# Antibody mutations against an Asp23/Gls24 family protein

The target is an Asp23/Gls24 family envelope stress response protein from Chloroflexota.

Target sequence: MNTVNNHTAIGKPAGRVLIAPRAIASIAAAAALQTDGVAGLTDPQGPPFVLPPGEARRGVDVHVHQNDLAVDVHLIVQTGRSIADVARAAQSAVRAALSFTLDLPEPTVNIRVQGVGGR

Starting antibody Fv, numbered sequentially along each chain: VH: EVQLVQSGAEVKKPGESLKISCKGSGYTSIGYVYAWVRQMPGKGLEWMGMILLLLSLIRYSPSFQGQVTISADKSITTAYLQWSSLKASDTAMYYCARERESYTNEFEYWGQGTLVTVSS VL: DIVMTQTPLSSPVTLGQPASISCRSSQSLLDSKGNNRLSWLQQRPGQPPRLLIYKASNRFSGVPDRFSGSGAGTDFTLKISRVEAEDVGVYYCMQSVQQQITFGGGTKVEIK

In silico complex, binder last:
């Protein structure tokens, strides 16, 4: 298995690295989908159904203000699972993924459970 | 409660391969960063690298890049540290550690250590 | 790399007297959120490291109040107000402002 190496800290180049909100949303969505007990993400502007995996970033709102990053992740939790436990696990996973990938301290991650359902 | 249990002590010869493990137990989440730290006999702590188990994202210290392989099996919440060819200078205590919170790199949980002795 | 320099290398202390350990970084440890990303670890003889202080001044749960951390930017101090026998060991500062983690060289505290 080939593991992806650091892409943010090695050999600091001249200039700045700029990251699009959609890339941030994709990182957050990937981490949330890998969390046990998450059935999927959902679009907050639509019915609470599970988004296709290729559209999962639509379930993430990204807010960037100068030195602050905040994301809102909209989840559907699997039937029969503890909503609180799954939400905490998803929050932890998304926070770690954003911090690790973006080399940013303590990003704000808000989990909003929009429904309960099966896969 | 998080506990980190490392594989047992190893006595090896130069040129041999080795893979040591660090298994999380209790309420361990794969959404945390795990670090490997070397302590040579009588010396201080050296950060070797770290891994986010969930996505298998790895960051190596420049001093250890290409010298070791960090990997994981998230299905059993286990991180690994691996050498393809050990040297006598690899004789050391190796600790794994997990962060306190998923975004902090404030290493609260430490394994008991794995002593690796490499001698002819 | 951020270089972490600890002084003194060894601190023999009379039981019940204070100890003070300095850690200086080659770059500021202040992050964009206003936190100093500096931790203090204790390693008792034969044991793994233990977290004492995080974000320069926050005592970790279960750490006695005789331990205090202070400082900002590039200069940090760990103080033990009254050294007890159980405080013998090596103390390390660690920066995590960058994800290339670095440790100080360590300070050995011992009872004289």
């Amino acid at each position: 298995m080939n593991t992806v190496n650091n892409h943010t800290a090695i050999g600091k180049p001249a200039g700045r690295v700029l990251i699009a909100p959609r890339a941030i949303a994709s990182i957050a969505a990937a981490a949330a989908l890998q969390t046990d007990g998450v059935a999927g993400l959902t679009d907050p502007q639509g019915p609470p159904f599970v988004l296709p995996p290729g559209e999962a970033r639509r379930g993430v709102d990204v807010h960037v203000h100068q030195n602050d990053l905040a994301v809102d992740v909209h989840l559907i939790v699997q039937t029969g699972r503890s909503i609180a436990d799954v939400a905490r696990a998803a929050q932890s996973a998304v926070r770690a993924a954003l911090s690790f990938t973006l080399d940013l301290p303590e990003p704000t991650v808000n989990i909003r459970v929009q429904g309960v359902g099966g896969r | 409660e998080v506990q980190l249990v490392q594989s047992g002590a190893e006595v090896k010869k130069p040129g041999e391969s080795l893979k040591i493990s660090c298994k999380g137990s209790g309420y361990t989440s794969i959404g945390y960063v795990y670090a490997w730290v070397r302590q040579m006999p009588g010396k201080g702590l050296e950060w070797m690298g770290m891994i986010l188990l969930l996505l298998s994202l790895i960051r190596y210290s420049p001093s250890f890049q290409g010298q070791v392989t960090i990997s994981a099996d998230k299905s059993i919440t286990t991180a690994y540290l691996q050498w393809s060819s050990l040297k006598a200078s690899d004789t050391a205590m190796y600790y794994c550690a997990r962060e306190r919170e998923s975004y902090t790199n404030e290493f609260e949980y430490w394994g008991q250590g794995t002593l690796v002795t490499v001698s002819s | 790399d951020i270089v972490m320099t600890q002084t003194p290398l060894s601190s023999p202390v009379t039981l019940g007297q204070p100890a003070s350990i300095s850690c200086r970084s080659s770059q500021s440890l202040l992050d964009s959120k206003g936190n100093n990303r500096l931790s203090w670890l204790q390693q008792r003889p034969g044991q793994p490291p233990r977290l004492l202080i995080y974000k320069a001044s926050n005592r970790f749960s279960g750490v006695p109040d005789r331990f205090s951390g202070s400082g900002a930017g590039t200069d940090f101090t760990l103080k033990i107000s009254r050294v007890e026998a159980e405080d013998v060991g090596v103390y390390y500062c660690m920066q995590s402002v960058q994800q290339q983690i670095t440790f100080g060289g360590g300070t050995k505290v011992e009872i004289k």

All structures and binding outcomes here are computed predictions, not measurements.

## The light-chain loops

What does N to Y at light position 35, in CDR-L1, do?

Predicted binding is unchanged, so the starting design remains the reference, the best so far. Asparagine only grazes target E106, and the larger tyrosine ring does no more.

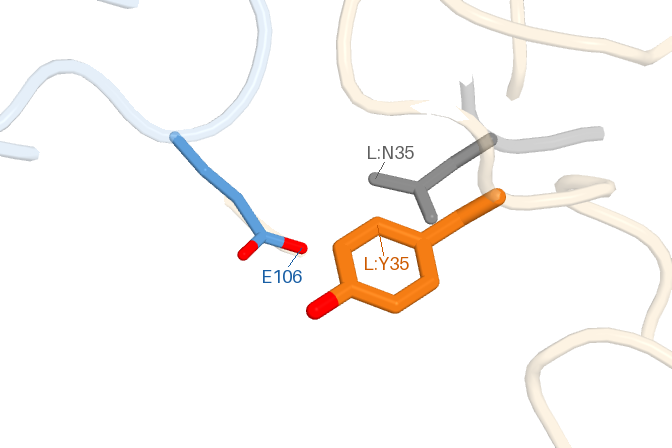
Light N35 (gray) to Y (orange), with target E106 (blue). These views use one predicted model apiece and draw its polar contacts as dashes; the text counts only contacts that most of the models share.

How does Q to T at light position 100, in CDR-L3, fare?

It scores level with the reference and is dropped. Neither side chain keeps a stable contact with the target, which probably explains the tie.

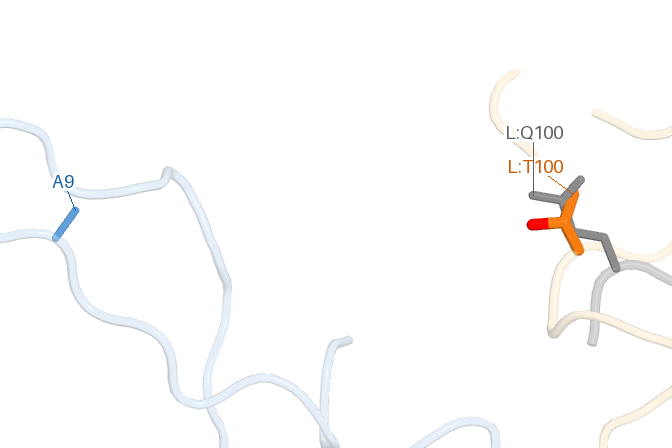
Light Q100 to T, with target A9.

## Heavy CDR3

What follows from T to P at heavy position 104?

This mutation is expected to enhance affinity and becomes part of the reference. Threonine has no lasting contact, whereas proline rests against target S99 and E106. A compact nonpolar residue may fit here better than a polar, branched one.

Other contacts shift too. Heavy T28 reaches target A89, and heavy Y32 takes over from heavy S102 in hydrogen bonding to target S92. Heavy L52 and Y103 lose their packing against target F100 and R95, respectively.

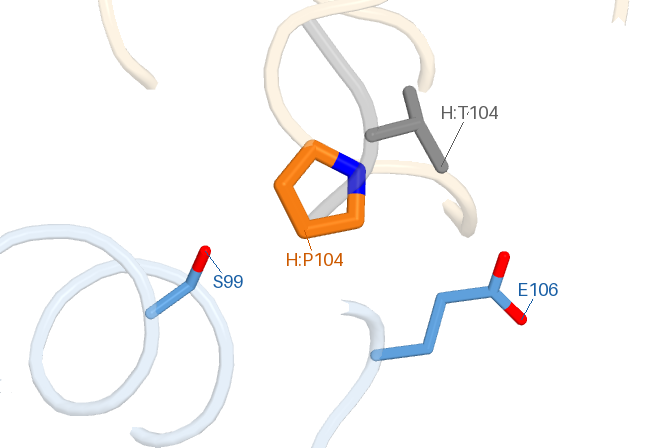
Heavy T104 to P, with target S99 and E106.

## Light CDR3 and CDR1

Does Q to N at light position 99 make a difference?

Predicted binding stays about the same, and glutamine is kept. Both amides hydrogen bond to the backbone of target S99 and F100. The shorter one trades packing against target F100 and D103 for a hydrogen bond to D103. Heavy R59 gains a salt bridge to that aspartate, while heavy Y103 leaves target E106, so gains and losses may cancel.

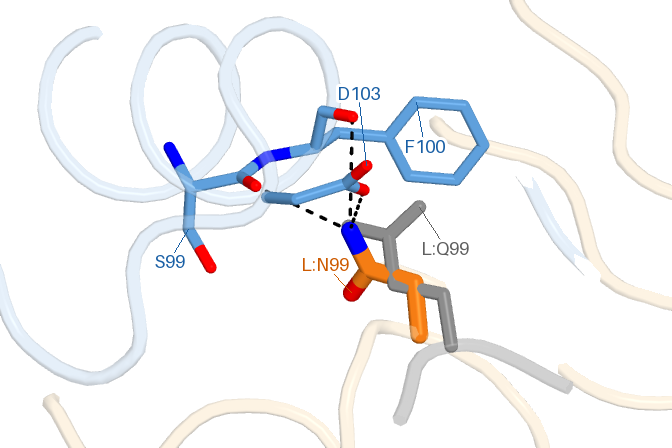
Light Q99 to N, with target S99, F100 and D103.

What about R to N at light position 37?

The step ties with the reference, which stands. Arginine forms a salt bridge with target E106, while asparagine merely brushes target P105. That bridge seems dispensable, though new contacts may compensate, including a hydrogen bond from light S32 to the backbone of target N67.

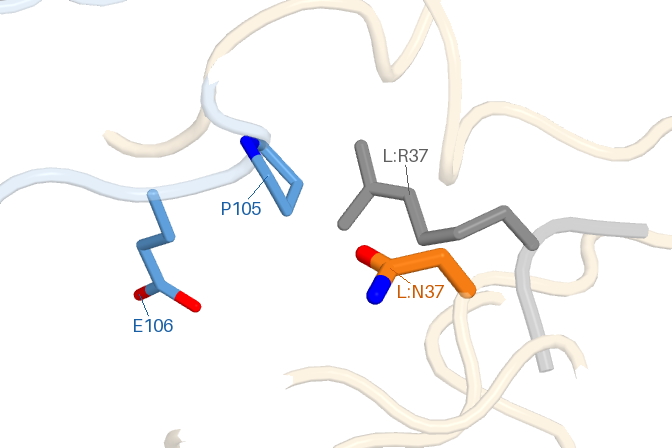
Light R37 to N, with target P105 and E106.

## The CDR2 loops

What happens with L to F at heavy position 55?

Expected affinity holds steady, and leucine stays. It lies against target A31 and Q34, whereas phenylalanine covers target A30, A31 and A97. This alanine-rich helical surface appears to accept either hydrophobic side chain.

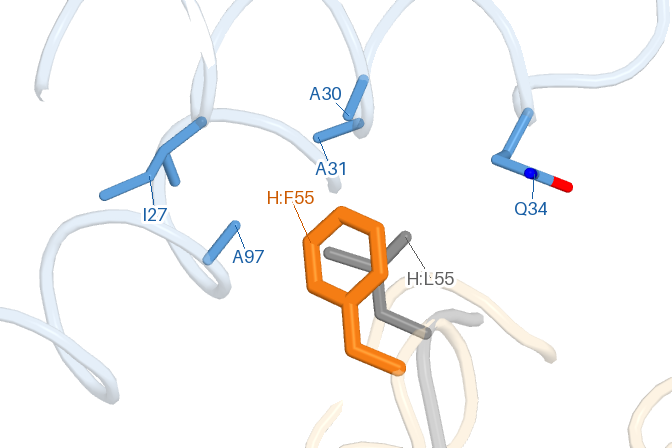
Heavy L55 to F, with target I27, A30, A31, Q34 and A97.

And L to T next door, at heavy position 54?

Predicted binding is improved, making this the new reference. Leucine touches target A31, Q34 and A93, and threonine keeps only Q34. Heavy L55 also loses target A31 and Q34, but heavy L52 regains target F100 and heavy E101 hydrogen bonds to target S92. A smaller, polar residue may suit the neighboring target glutamine and let the loop settle differently.

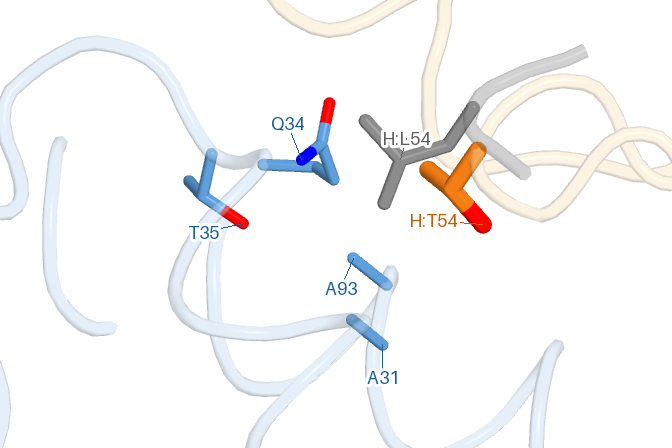
Heavy L54 to T, with target A31, Q34, T35 and A93.

How does R to M at heavy position 59 compare?

It scores below the reference and is discarded. Arginine both presses against target F100 and hydrogen bonds to its backbone. Methionine hardly reaches that residue and has no side-chain donor, a likely cause of the decline. The bond from heavy E101 to target S92 also disappears.

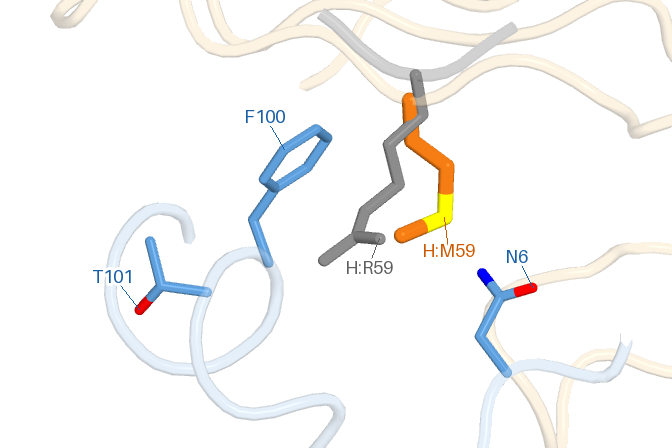
Heavy R59 to M, with target N6, F100 and T101.

What is the effect of K to S at light position 55?

It is expected to reduce affinity sharply, so lysine is retained. Its salt bridge with target E106 vanishes, as the short, neutral serine makes no stable contact. Heavy E101 again loses target S92. This positive charge appears to matter far more than that of light R37, although both pair with the same glutamate.

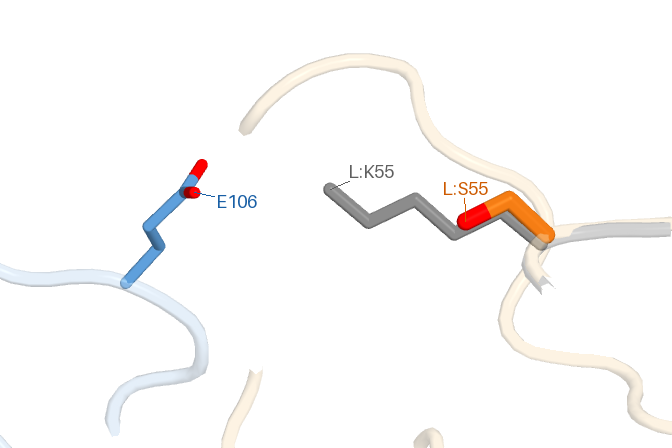
Light K55 to S, with target E106.

Back at heavy position 59, what does R to G bring?

Predicted binding is reduced, and the reference stands. Glycine gives up the hydrogen bond and nearly all contact with target F100. Hydrogen bonds to the target from heavy E101, light K33 and light Q99 go too. Together with methionine, this suggests that arginine's reach and donor group are useful here.

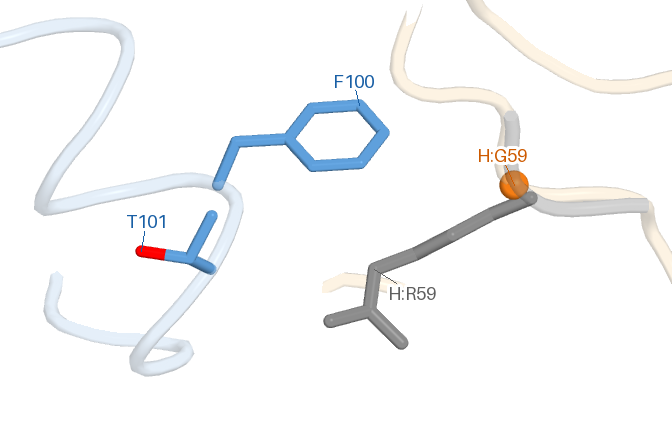
Heavy R59 to G, with target F100 and T101.

## The CDR3 loops

Where does P to A at heavy position 104 land?

It scores alongside the reference, so proline remains. Proline now sits against target S99 and P105, while alanine only skims these and target R95. Heavy E99 gains a salt bridge to that arginine. The ring seems unnecessary, and the earlier gain may owe more to replacing threonine with something small and nonpolar.

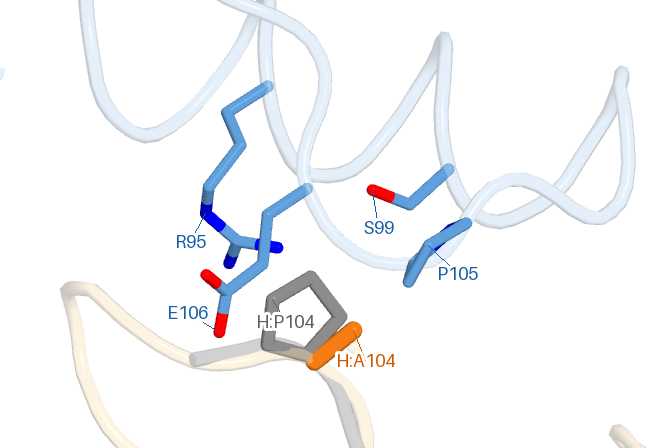
Heavy P104 to A, with target R95, S99, P105 and E106.

With heavy T54 now present, how does Q to N at light position 99 behave?

Predicted binding is again unchanged, and the mutation is left out. The hydrogen bonds to the backbone of target S99 and F100 persist, this time along with the F100 packing. Target D103 once more gains bonds to light N99 and heavy R59, without evident benefit.

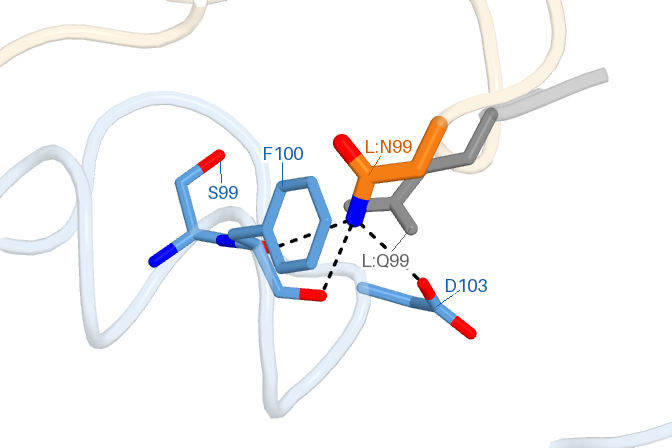
Light Q99 to N, with target S99, F100 and D103.

## Heavy CDR2

What comes of L to V at heavy position 52?

The variant scores far below the reference and is set aside. Leucine spans target A96, A97 and F100, but valine, one carbon shorter, misses A97. Although heavy L57 picks up that alanine, heavy T54 loses target Q34 and light K55 loses its bridge to target E106. Leucine's length may therefore help seat both chains.

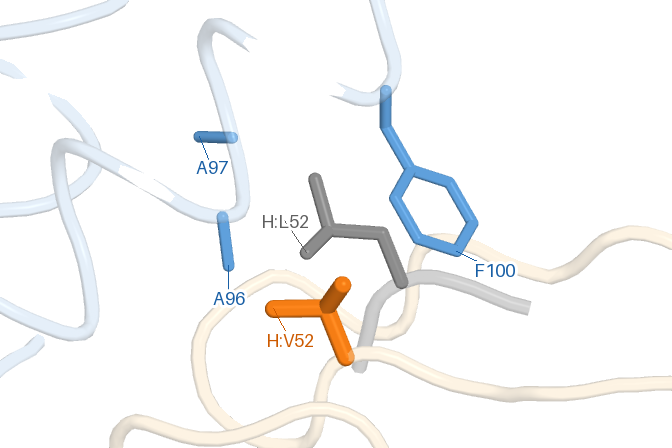
Heavy L52 to V, with target A96, A97 and F100.

Does T to S at heavy position 54 alter anything?

Expected affinity is much the same, and threonine stays. Both contact target Q34, so threonine's methyl group seems optional. The side-chain bond from heavy E101 to target S92 gives way to a backbone one. Since it vanishes in ties and declines alike, it probably explains little.

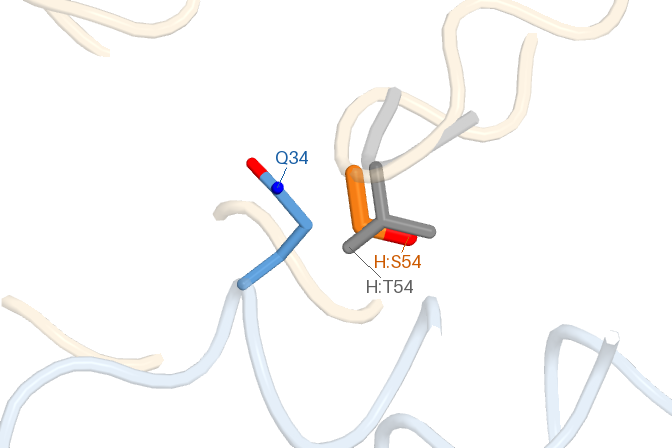
Heavy T54 to S, with target Q34.

## The whole interface

Which design comes out ahead?

The best carries T to P at heavy position 104 and L to T at heavy position 54. It scores far above the start, and its interface is predicted with moderate confidence.

Its sequence: VH: EVQLVQSGAEVKKPGESLKISCKGSGYTSIGYVYAWVRQMPGKGLEWMGMILLTLSLIRYSPSFQGQVTISADKSITTAYLQWSSLKASDTAMYYCARERESYPNEFEYWGQGTLVTVSS VL: DIVMTQTPLSSPVTLGQPASISCRSSQSLLDSKGNNRLSWLQQRPGQPPRLLIYKASNRFSGVPDRFSGSGAGTDFTLKISRVEAEDVGVYYCMQSVQQQITFGGGTKVEIK

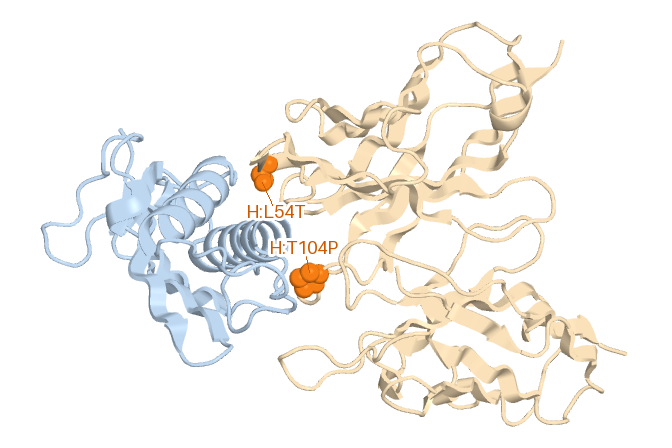
The final complex, with the target pale blue, the antibody pale orange and the mutated side chains as orange spheres.

What does this target want from a binder?

The predictions favor hydrophobic packing around target F100, supplied by heavy V33, M50, L52 and L57, of which only L52 is tested. They also favor arginine at heavy 59 for the backbone of target F100, and lysine at light 55 for target E106. Small residues suit two other sites: threonine or serine at heavy 54, and proline or alanine at heavy 104. Either amide serves at light 99, and the mutations tried at heavy 55 and light 35, 37 and 100 are neutral.

The predictions argue most strongly against shortening heavy L52 or removing the charge of light K55. They also disfavor methionine or glycine at heavy 59, leucine at heavy 54 and threonine at heavy 104.